Minibinder design against a DUF2958 domain-containing protein

The target was a bacterial DUF2958 domain-containing protein.

Target sequence: MKLLTQEIKNKLPKLYETESVPLKEKEIVCKFFNPCGAGTWYVVEGQQEEDNFILWGLVDLHEQEFGYFSLKELESIRLPFGLKIERDLHFTDSQVKDFWDRAWPKSLLRGL

Starting binder sequence: EEVLKAQSVKKGKQTYFDVIYRDKNGKIKAPRFHLFFPLDLNNDDDVKRLFKHSSLAKKYYLLYKKNQ

Computed backbone of the complex, before any changes:
Amino acid sequence: MKLLTQEIKNKLPKLYETESVPLKEKEIVCKFFNPCGAGTWYVVEGQQEEDNFILWGLVDLHEQEFGYFSLKELESIRLPFGLKIERDLHFTDSQVKDFWDRAWPKSLLRGL
Amino acid sequence: EEVLKAQSVKKGKQTYFDVIYRDKNGKIKAPRFHLFFPLDLNNDDDVKRLFKHSSLAKKYYLLYKKNQ
């Protein structure tokens, strides 16, 4: 399955475009997940680079941390039984607060 | 604008590239890149791999090295 369709790329705010939106109110555009174990990526912003697409959002892997992650890197992951990282096709309009309800940790000075 | 600190942090199997960045307005930001490969900031091959994964990470790394 394609993790990031052209439709989703067109919807994604570019990096820093949601800077003035409070963190908890930022819209999550799409969600990726590991079907075999830990790993969920809630995508808020993204930007085309020369041969990659850099994403920003909430990464729930070993801990919940905001930060940047690479589409090319996610697409390169190979899981048991020939499985790969998947996009949640049932994901609907959501905000960061739906999955994150904590005070701003020090590591999130915008997570920028 | 400048990078005040850059480091590679490994936590379990997860590698992070962490930056303390002062933007052009003087505001301090702490970008964190989630990598699925090891990163030694003094290893040229690792740095080349970092550049291929993100132009933004490249910008921060070069700003950091400018101040070395």

All structures and binding changes described here were predicted by computation, and none was checked by measurement.

The first design made the change Leu35Gln, at a binder loop residue that only grazed target Glu73. It was predicted to grip the target far less firmly than the starting binder, which remained the running best. No reliable bound arrangement emerged. So slight a contact does not explain the loss, though leucine may have supported the loop's shape.

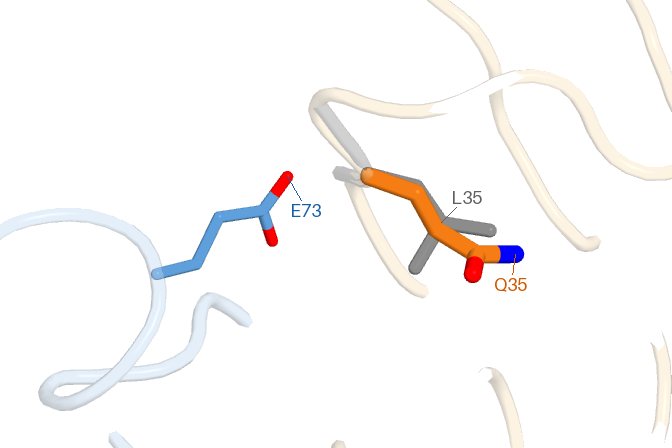
Leu35Gln overlaid on the earlier pose near target Glu73, with the old side chain in gray, the new one in orange and target residues in blue. These views use one predicted model apiece and draw its polar contacts as dashes; a bond that most other predictions lack is treated as absent in the text.

Phe33Tyr added a hydroxyl to a ring in the binder's fourth strand that lay against target Tyr68. The change left a much weaker predicted binder, with no dependable placement on the target. The ring may have occupied a space too tight or too nonpolar for a hydroxyl.

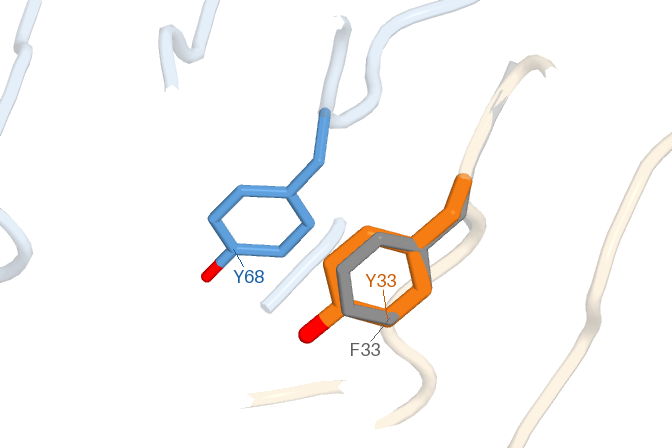
Phe33Tyr overlaid on the earlier pose, beside target Tyr68.

His34Lys changed the next residue of that strand, which rested on target Val59 and Gly67 and paired backbones with target Tyr68. The complex was expected to form far less readily, and its geometry was uncertain. A flexible, charged side chain probably suited this largely nonpolar patch poorly.

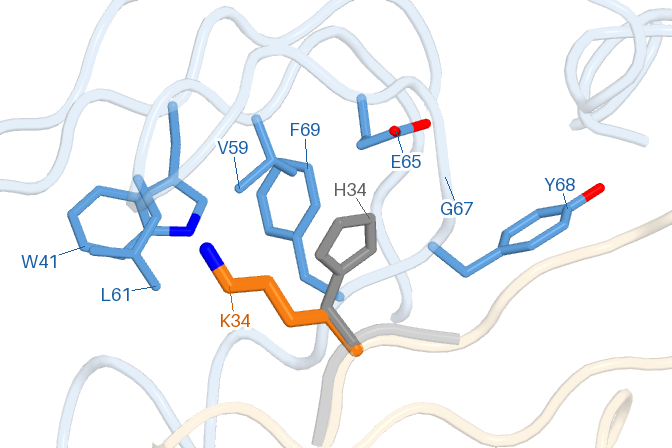
His34Lys overlaid on the earlier pose, near target Val59, Gly67 and Tyr68.

Lys29Ala + Ser55Ala shortened two binder side chains. Lys29 had formed a salt bridge with target Glu19 and touched target Leu112, while Ser55 lay against target Glu49 and hydrogen-bonded to it through its backbone. This was a comparable predicted hit to the running best and was not kept. Ala55 preserved both interactions, suggesting that the hydroxyl was dispensable. The salt bridge disappeared, perhaps offset by new packing of binder Ala29 and Pro31 on target Gly111 and of binder Ala30 on target Leu109.

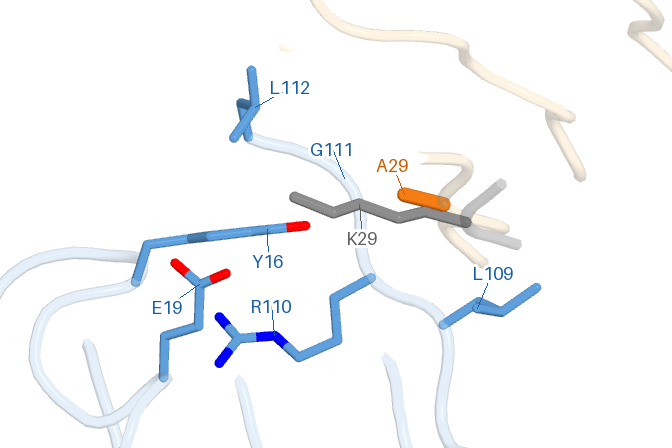
Lys29Ala, with target Glu19, Leu109, Gly111 and Leu112.

Pro31Phe + Arg32Met replaced a binder loop proline that touched target Tyr68 and a strand arginine that paired backbones with that tyrosine and formed a salt bridge with target Glu65. The modelled grip was much less firm, and the binder could not be placed reliably. Losing either the proline's rigidity or the arginine's charge could have been responsible.

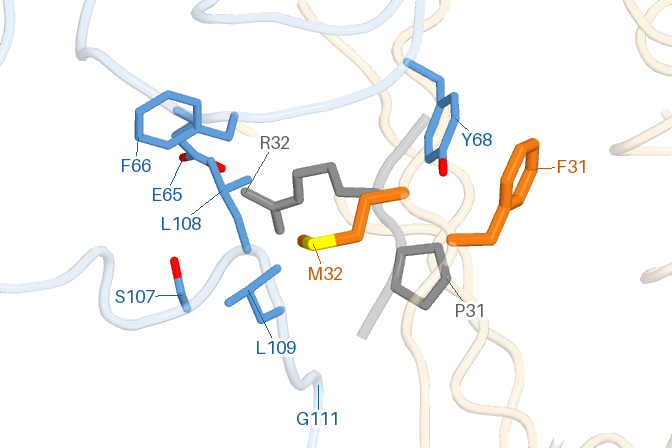
Pro31Phe + Arg32Met, near target Glu65, Phe66 and Tyr68.

Lys29Arg kept the positive charge on the binder's third strand, where lysine had met target Glu19 and Leu112. It gave a much stronger predicted binder and became the running best. Arg29 retained the salt bridge and lay against target Tyr16, while binder His53 gained contact with target Phe69. Arginine's flat, charged end can pair with a carboxylate while resting on an aromatic ring, which may explain its advantage.

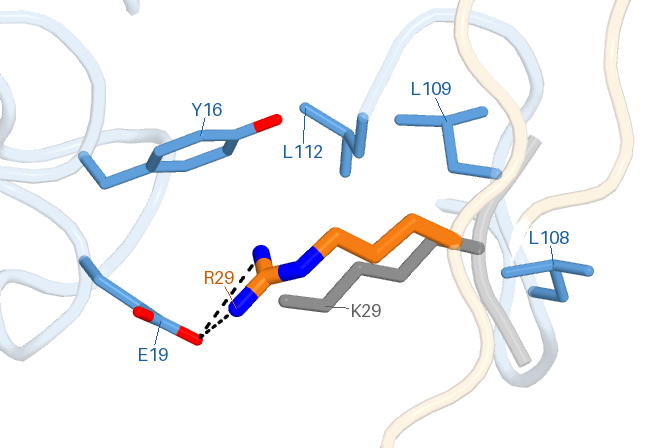
Lys29Arg, with target Tyr16, Glu19 and Leu112.

Lys11Glu + Phe36Tyr altered two parts of the binder. Lys11 had formed salt bridges with target Glu63 and Glu65, and Phe36 had nestled among target Trp41, Glu73, Leu74 and Ile77, its backbone bonded to Glu73. The complex was predicted to form far less readily. The binder shifted, with Glu11 pairing with target Lys106 and Tyr36 hydrogen-bonding to Trp41 but leaving Ile77. Repulsion from the acidic patch and a hydroxyl in a greasy pocket were both plausible causes.

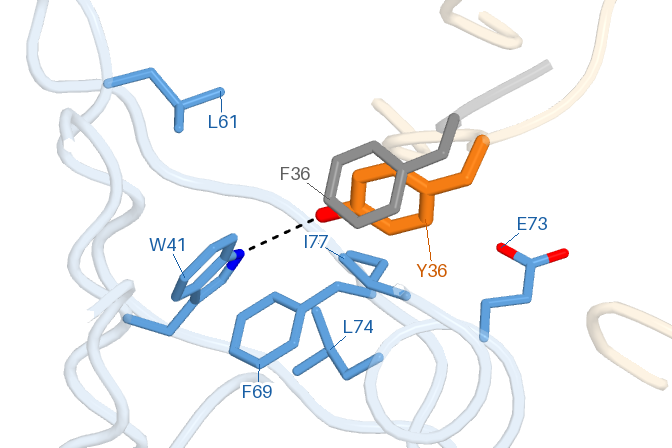
Phe36Tyr, with target Trp41, Glu73, Leu74 and Ile77.

Lys11His + Pro31Gln changed the binder lysine that paired with target Glu63 and Glu65, along with the proline against target Tyr68. The result was a far weaker predicted hit than the running best, without a trustworthy bound structure. Histidine is shorter and mostly uncharged, and glutamine may have loosened the loop, but their effects could not be separated.

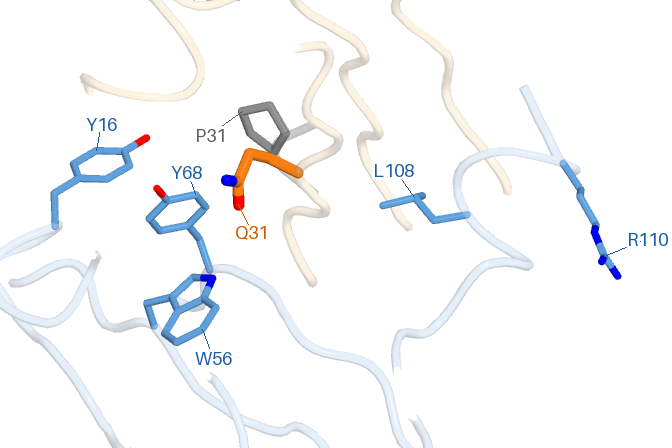
Pro31Gln, near target Tyr16, Tyr68 and Arg110.

Pro31Arg + Phe36Leu replaced the same proline and the binder ring lying among target Trp41, Glu73, Leu74 and Ile77. This design was predicted to grip less firmly. Arg31 touched and hydrogen-bonded to target Tyr68, but Leu36 no longer reached Trp41 or Leu74, and binder Ser54 and Leu56 lost their packing on target Ile54 and Tyr68, respectively. Leucine may have underfilled the pocket, though the loss of proline could also have mattered.

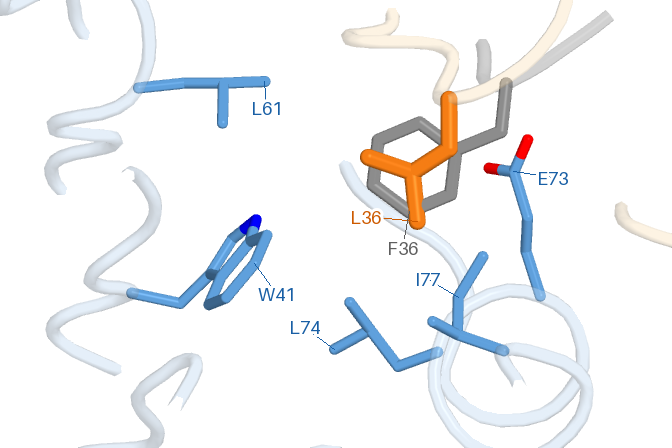
Phe36Leu, with target Trp41, Glu73, Leu74 and Ile77.

Leu56Arg changed a residue in the binder's second helix that leaned on target Tyr68 and made a backbone hydrogen bond to target Glu49. It left a far weaker predicted binder whose position was unresolved. Despite the nearby glutamate, this spot probably needed a compact nonpolar side chain against the tyrosine.

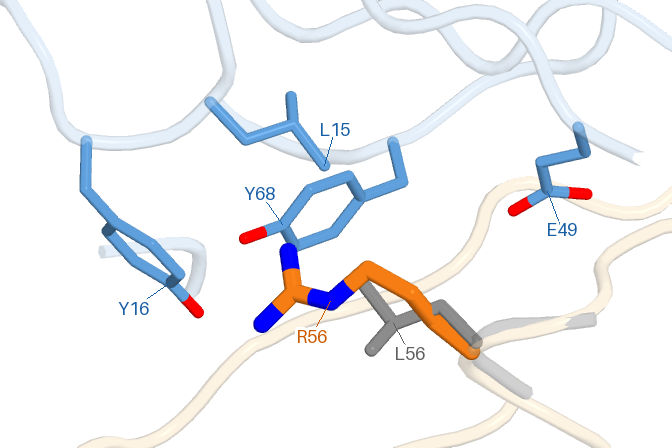
Leu56Arg overlaid on the earlier pose, near target Glu49 and Tyr68.

His34Lys was then tried in the binder carrying Arg29. Here His34 touched target Val59, Glu65 and Gly67 and hydrogen-bonded to the backbones of target Phe66 and Tyr68. The complex was again expected to form much less readily, with no credible arrangement. The neighbouring Glu65 apparently could not compensate for placing a charge on the nonpolar patch.

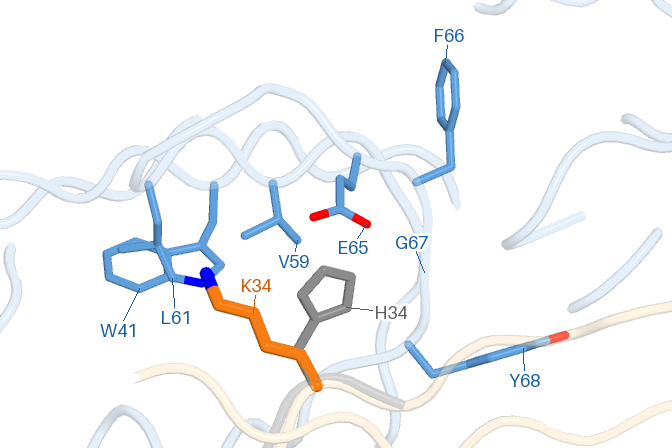
His34Lys overlaid on the earlier pose, near target Val59, Glu65, Phe66 and Tyr68.

Pro31Tyr + Phe33Asn replaced two binder residues that both rested on target Tyr68. This was a much weaker predicted hit, and no convincing complex was obtained. Either change could have disturbed the nonpolar cover over that ring, and the earlier Phe33Tyr design had already shown position 33 to be sensitive on its own.

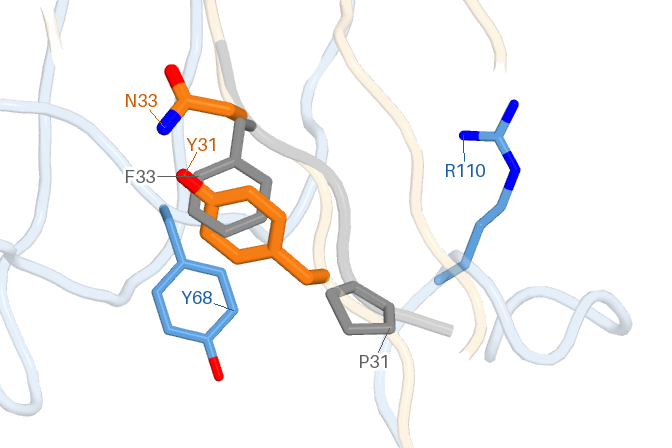
Pro31Tyr + Phe33Asn, near target Tyr68 and Arg110.

His34Phe + His53Val exchanged two binder histidines for nonpolar residues. His34 had covered target Val59, Glu65 and Gly67 and bonded to the backbones of Phe66 and Tyr68. His53 had touched target Phe69 and Ser70, hydrogen-bonded to target Glu73 and made a backbone bond to target Asn52. The design was predicted to grip far more firmly and became the running best. Phe34 gave up the bond to Phe66 but kept the strand pairing and reached target Leu61, as did binder Gln14. Val53 retained only the bond to Asn52. A better nonpolar fit at position 34 was a plausible reason, although neither change was tested alone.

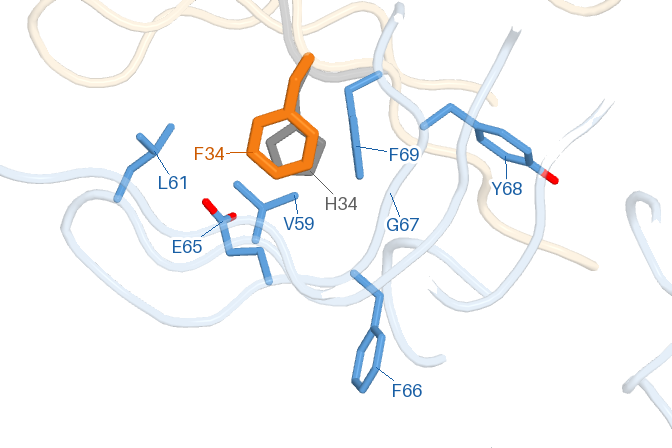
His34Phe, with target Val59, Leu61, Glu65, Gly67 and Tyr68.

Ala30Ile + Phe36Asn changed two binder loop residues. Ala30 had sat against target Leu108 and Arg110, its backbone hydrogen-bonded to target Arg110, Gly111 and Leu112, while Phe36 lay on target Glu73, Leu74 and Ile77. The pair left a weaker predicted binder. Ile30 only brushed target Ser107 and Arg110, and binder Asp18, Val19 and Pro31 lost interactions with Arg110. Asn36 bonded to Glu73 but left Leu74 and Ile77. Isoleucine may have crowded out the target's tail, while asparagine probably covered the pocket poorly.

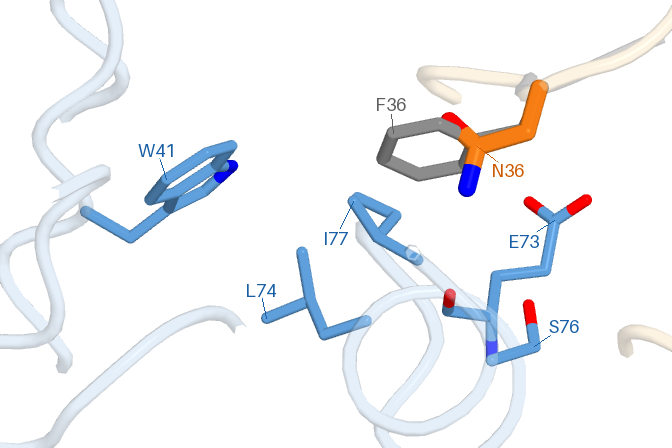
Phe36Asn, with target Glu73, Leu74 and Ile77.

Arg32Pro replaced the binder arginine that formed a salt bridge with target Glu65, paired backbones with target Tyr68 and lay against the like-charged target Arg110. The complex was predicted to form far less readily. Pro32 kept the backbone pairing and touched target Gly67 and Ser107, but Glu65 lost its salt bridges to both this position and binder Lys11. Pairing with Glu65 seemed to matter more than relieving repulsion from Arg110, though proline may also have strained the strand.

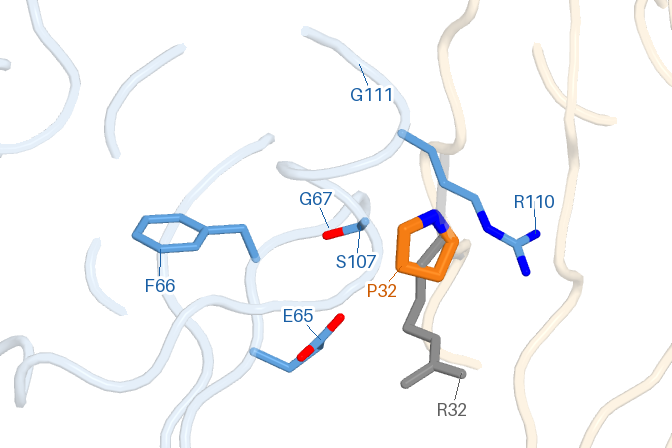
Arg32Pro, with target Glu65, Gly67, Ser107 and Arg110.

Phe34Met + Phe36Leu removed two binder rings, one lying on target Val59, Leu61, Glu65 and Gly67, the other on target Glu73, Leu74 and Ile77. This made a far weaker predicted hit than the running best. Met34 and binder Gln14 no longer touched Leu61, and Leu36 fell short of Leu74. Nonpolar character alone was apparently insufficient, and at least one site seemed to need a broad ring.

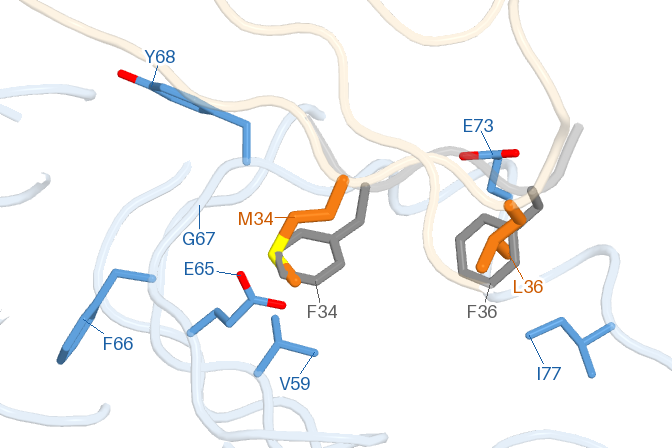
Phe34Met + Phe36Leu, with target Val59, Gly67, Glu73 and Ile77.

Arg29Gln + Leu35Phe changed the binder arginine paired with target Glu19 and the leucine that skimmed target Glu73. The modelled grip was far less firm. Phe35 settled against Glu73, but Gln29 lost the salt bridge and only grazed target Leu109, and binder Asp18 and Val19 lost contacts with target Arg110. Giving up arginine probably contributed, although position 35 had also been sensitive to change.

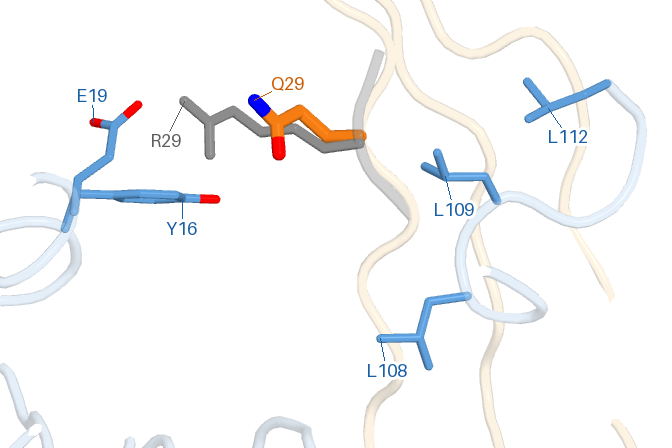
Arg29Gln, with target Tyr16, Glu19 and Leu109.

Pro31Lys replaced the binder proline that rested on target Tyr68 and made a backbone hydrogen bond to target Arg110. It left a much weaker predicted binder. Lys31 still touched Tyr68 and hydrogen-bonded to it and to target Tyr16, yet Arg110 lost interactions with this position and with binder Asp18 and Val19. Every design lacking this proline fared worse, suggesting that its compact, rigid ring organised the loop.

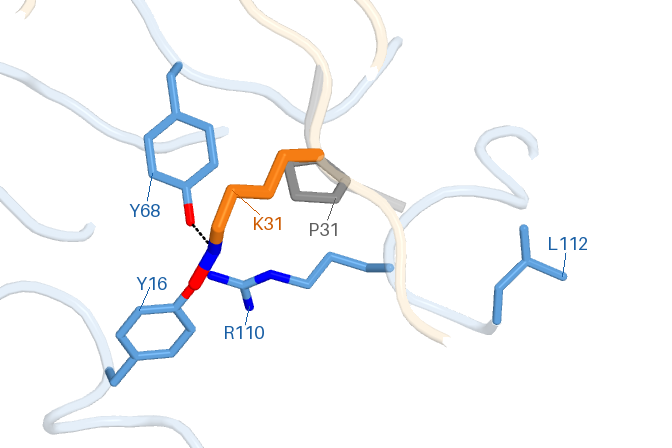
Pro31Lys, with target Tyr16, Tyr68 and Arg110.

The best design overall carried Lys29Arg + His34Phe + His53Val and was predicted to bind far better than the starting binder.

Final binder sequence: EEVLKAQSVKKGKQTYFDVIYRDKNGKIRAPRFFLFFPLDLNNDDDVKRLFKVSSLAKKYYLLYKKNQ

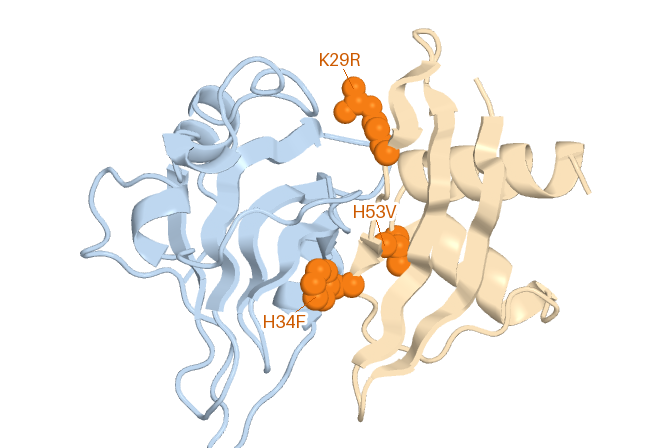
The whole final complex, with the target in pale blue, the binder in pale orange and the side chains that differ from the start as orange spheres.

The predictions favored a binder whose fourth strand paired with the backbone of target Tyr68, with binder Pro31, Phe33 and Leu56 around the tyrosine's ring. They preferred phenylalanine at binder position 34, over target Val59 and Leu61, and at position 36, against target Leu74 and Ile77, though the evidence for both phenylalanines came from paired changes. Positive binder side chains were favored opposite the target's glutamates: Arg29 at Glu19, Arg32 at Glu65, and Lys11 at Glu63 and Glu65. A small residue at binder position 30 appeared to leave room for the target's tail, while Val53 and Ala55 were each accommodated alongside another change.

The predictions argued against replacing binder Pro31 or Leu35, putting charge at positions 34 or 56, adding polar groups at 33 or 36, and shrinking the rings at 34 and 36. New hydrogen bonds generally did not make up for lost nonpolar packing or salt bridges in these models.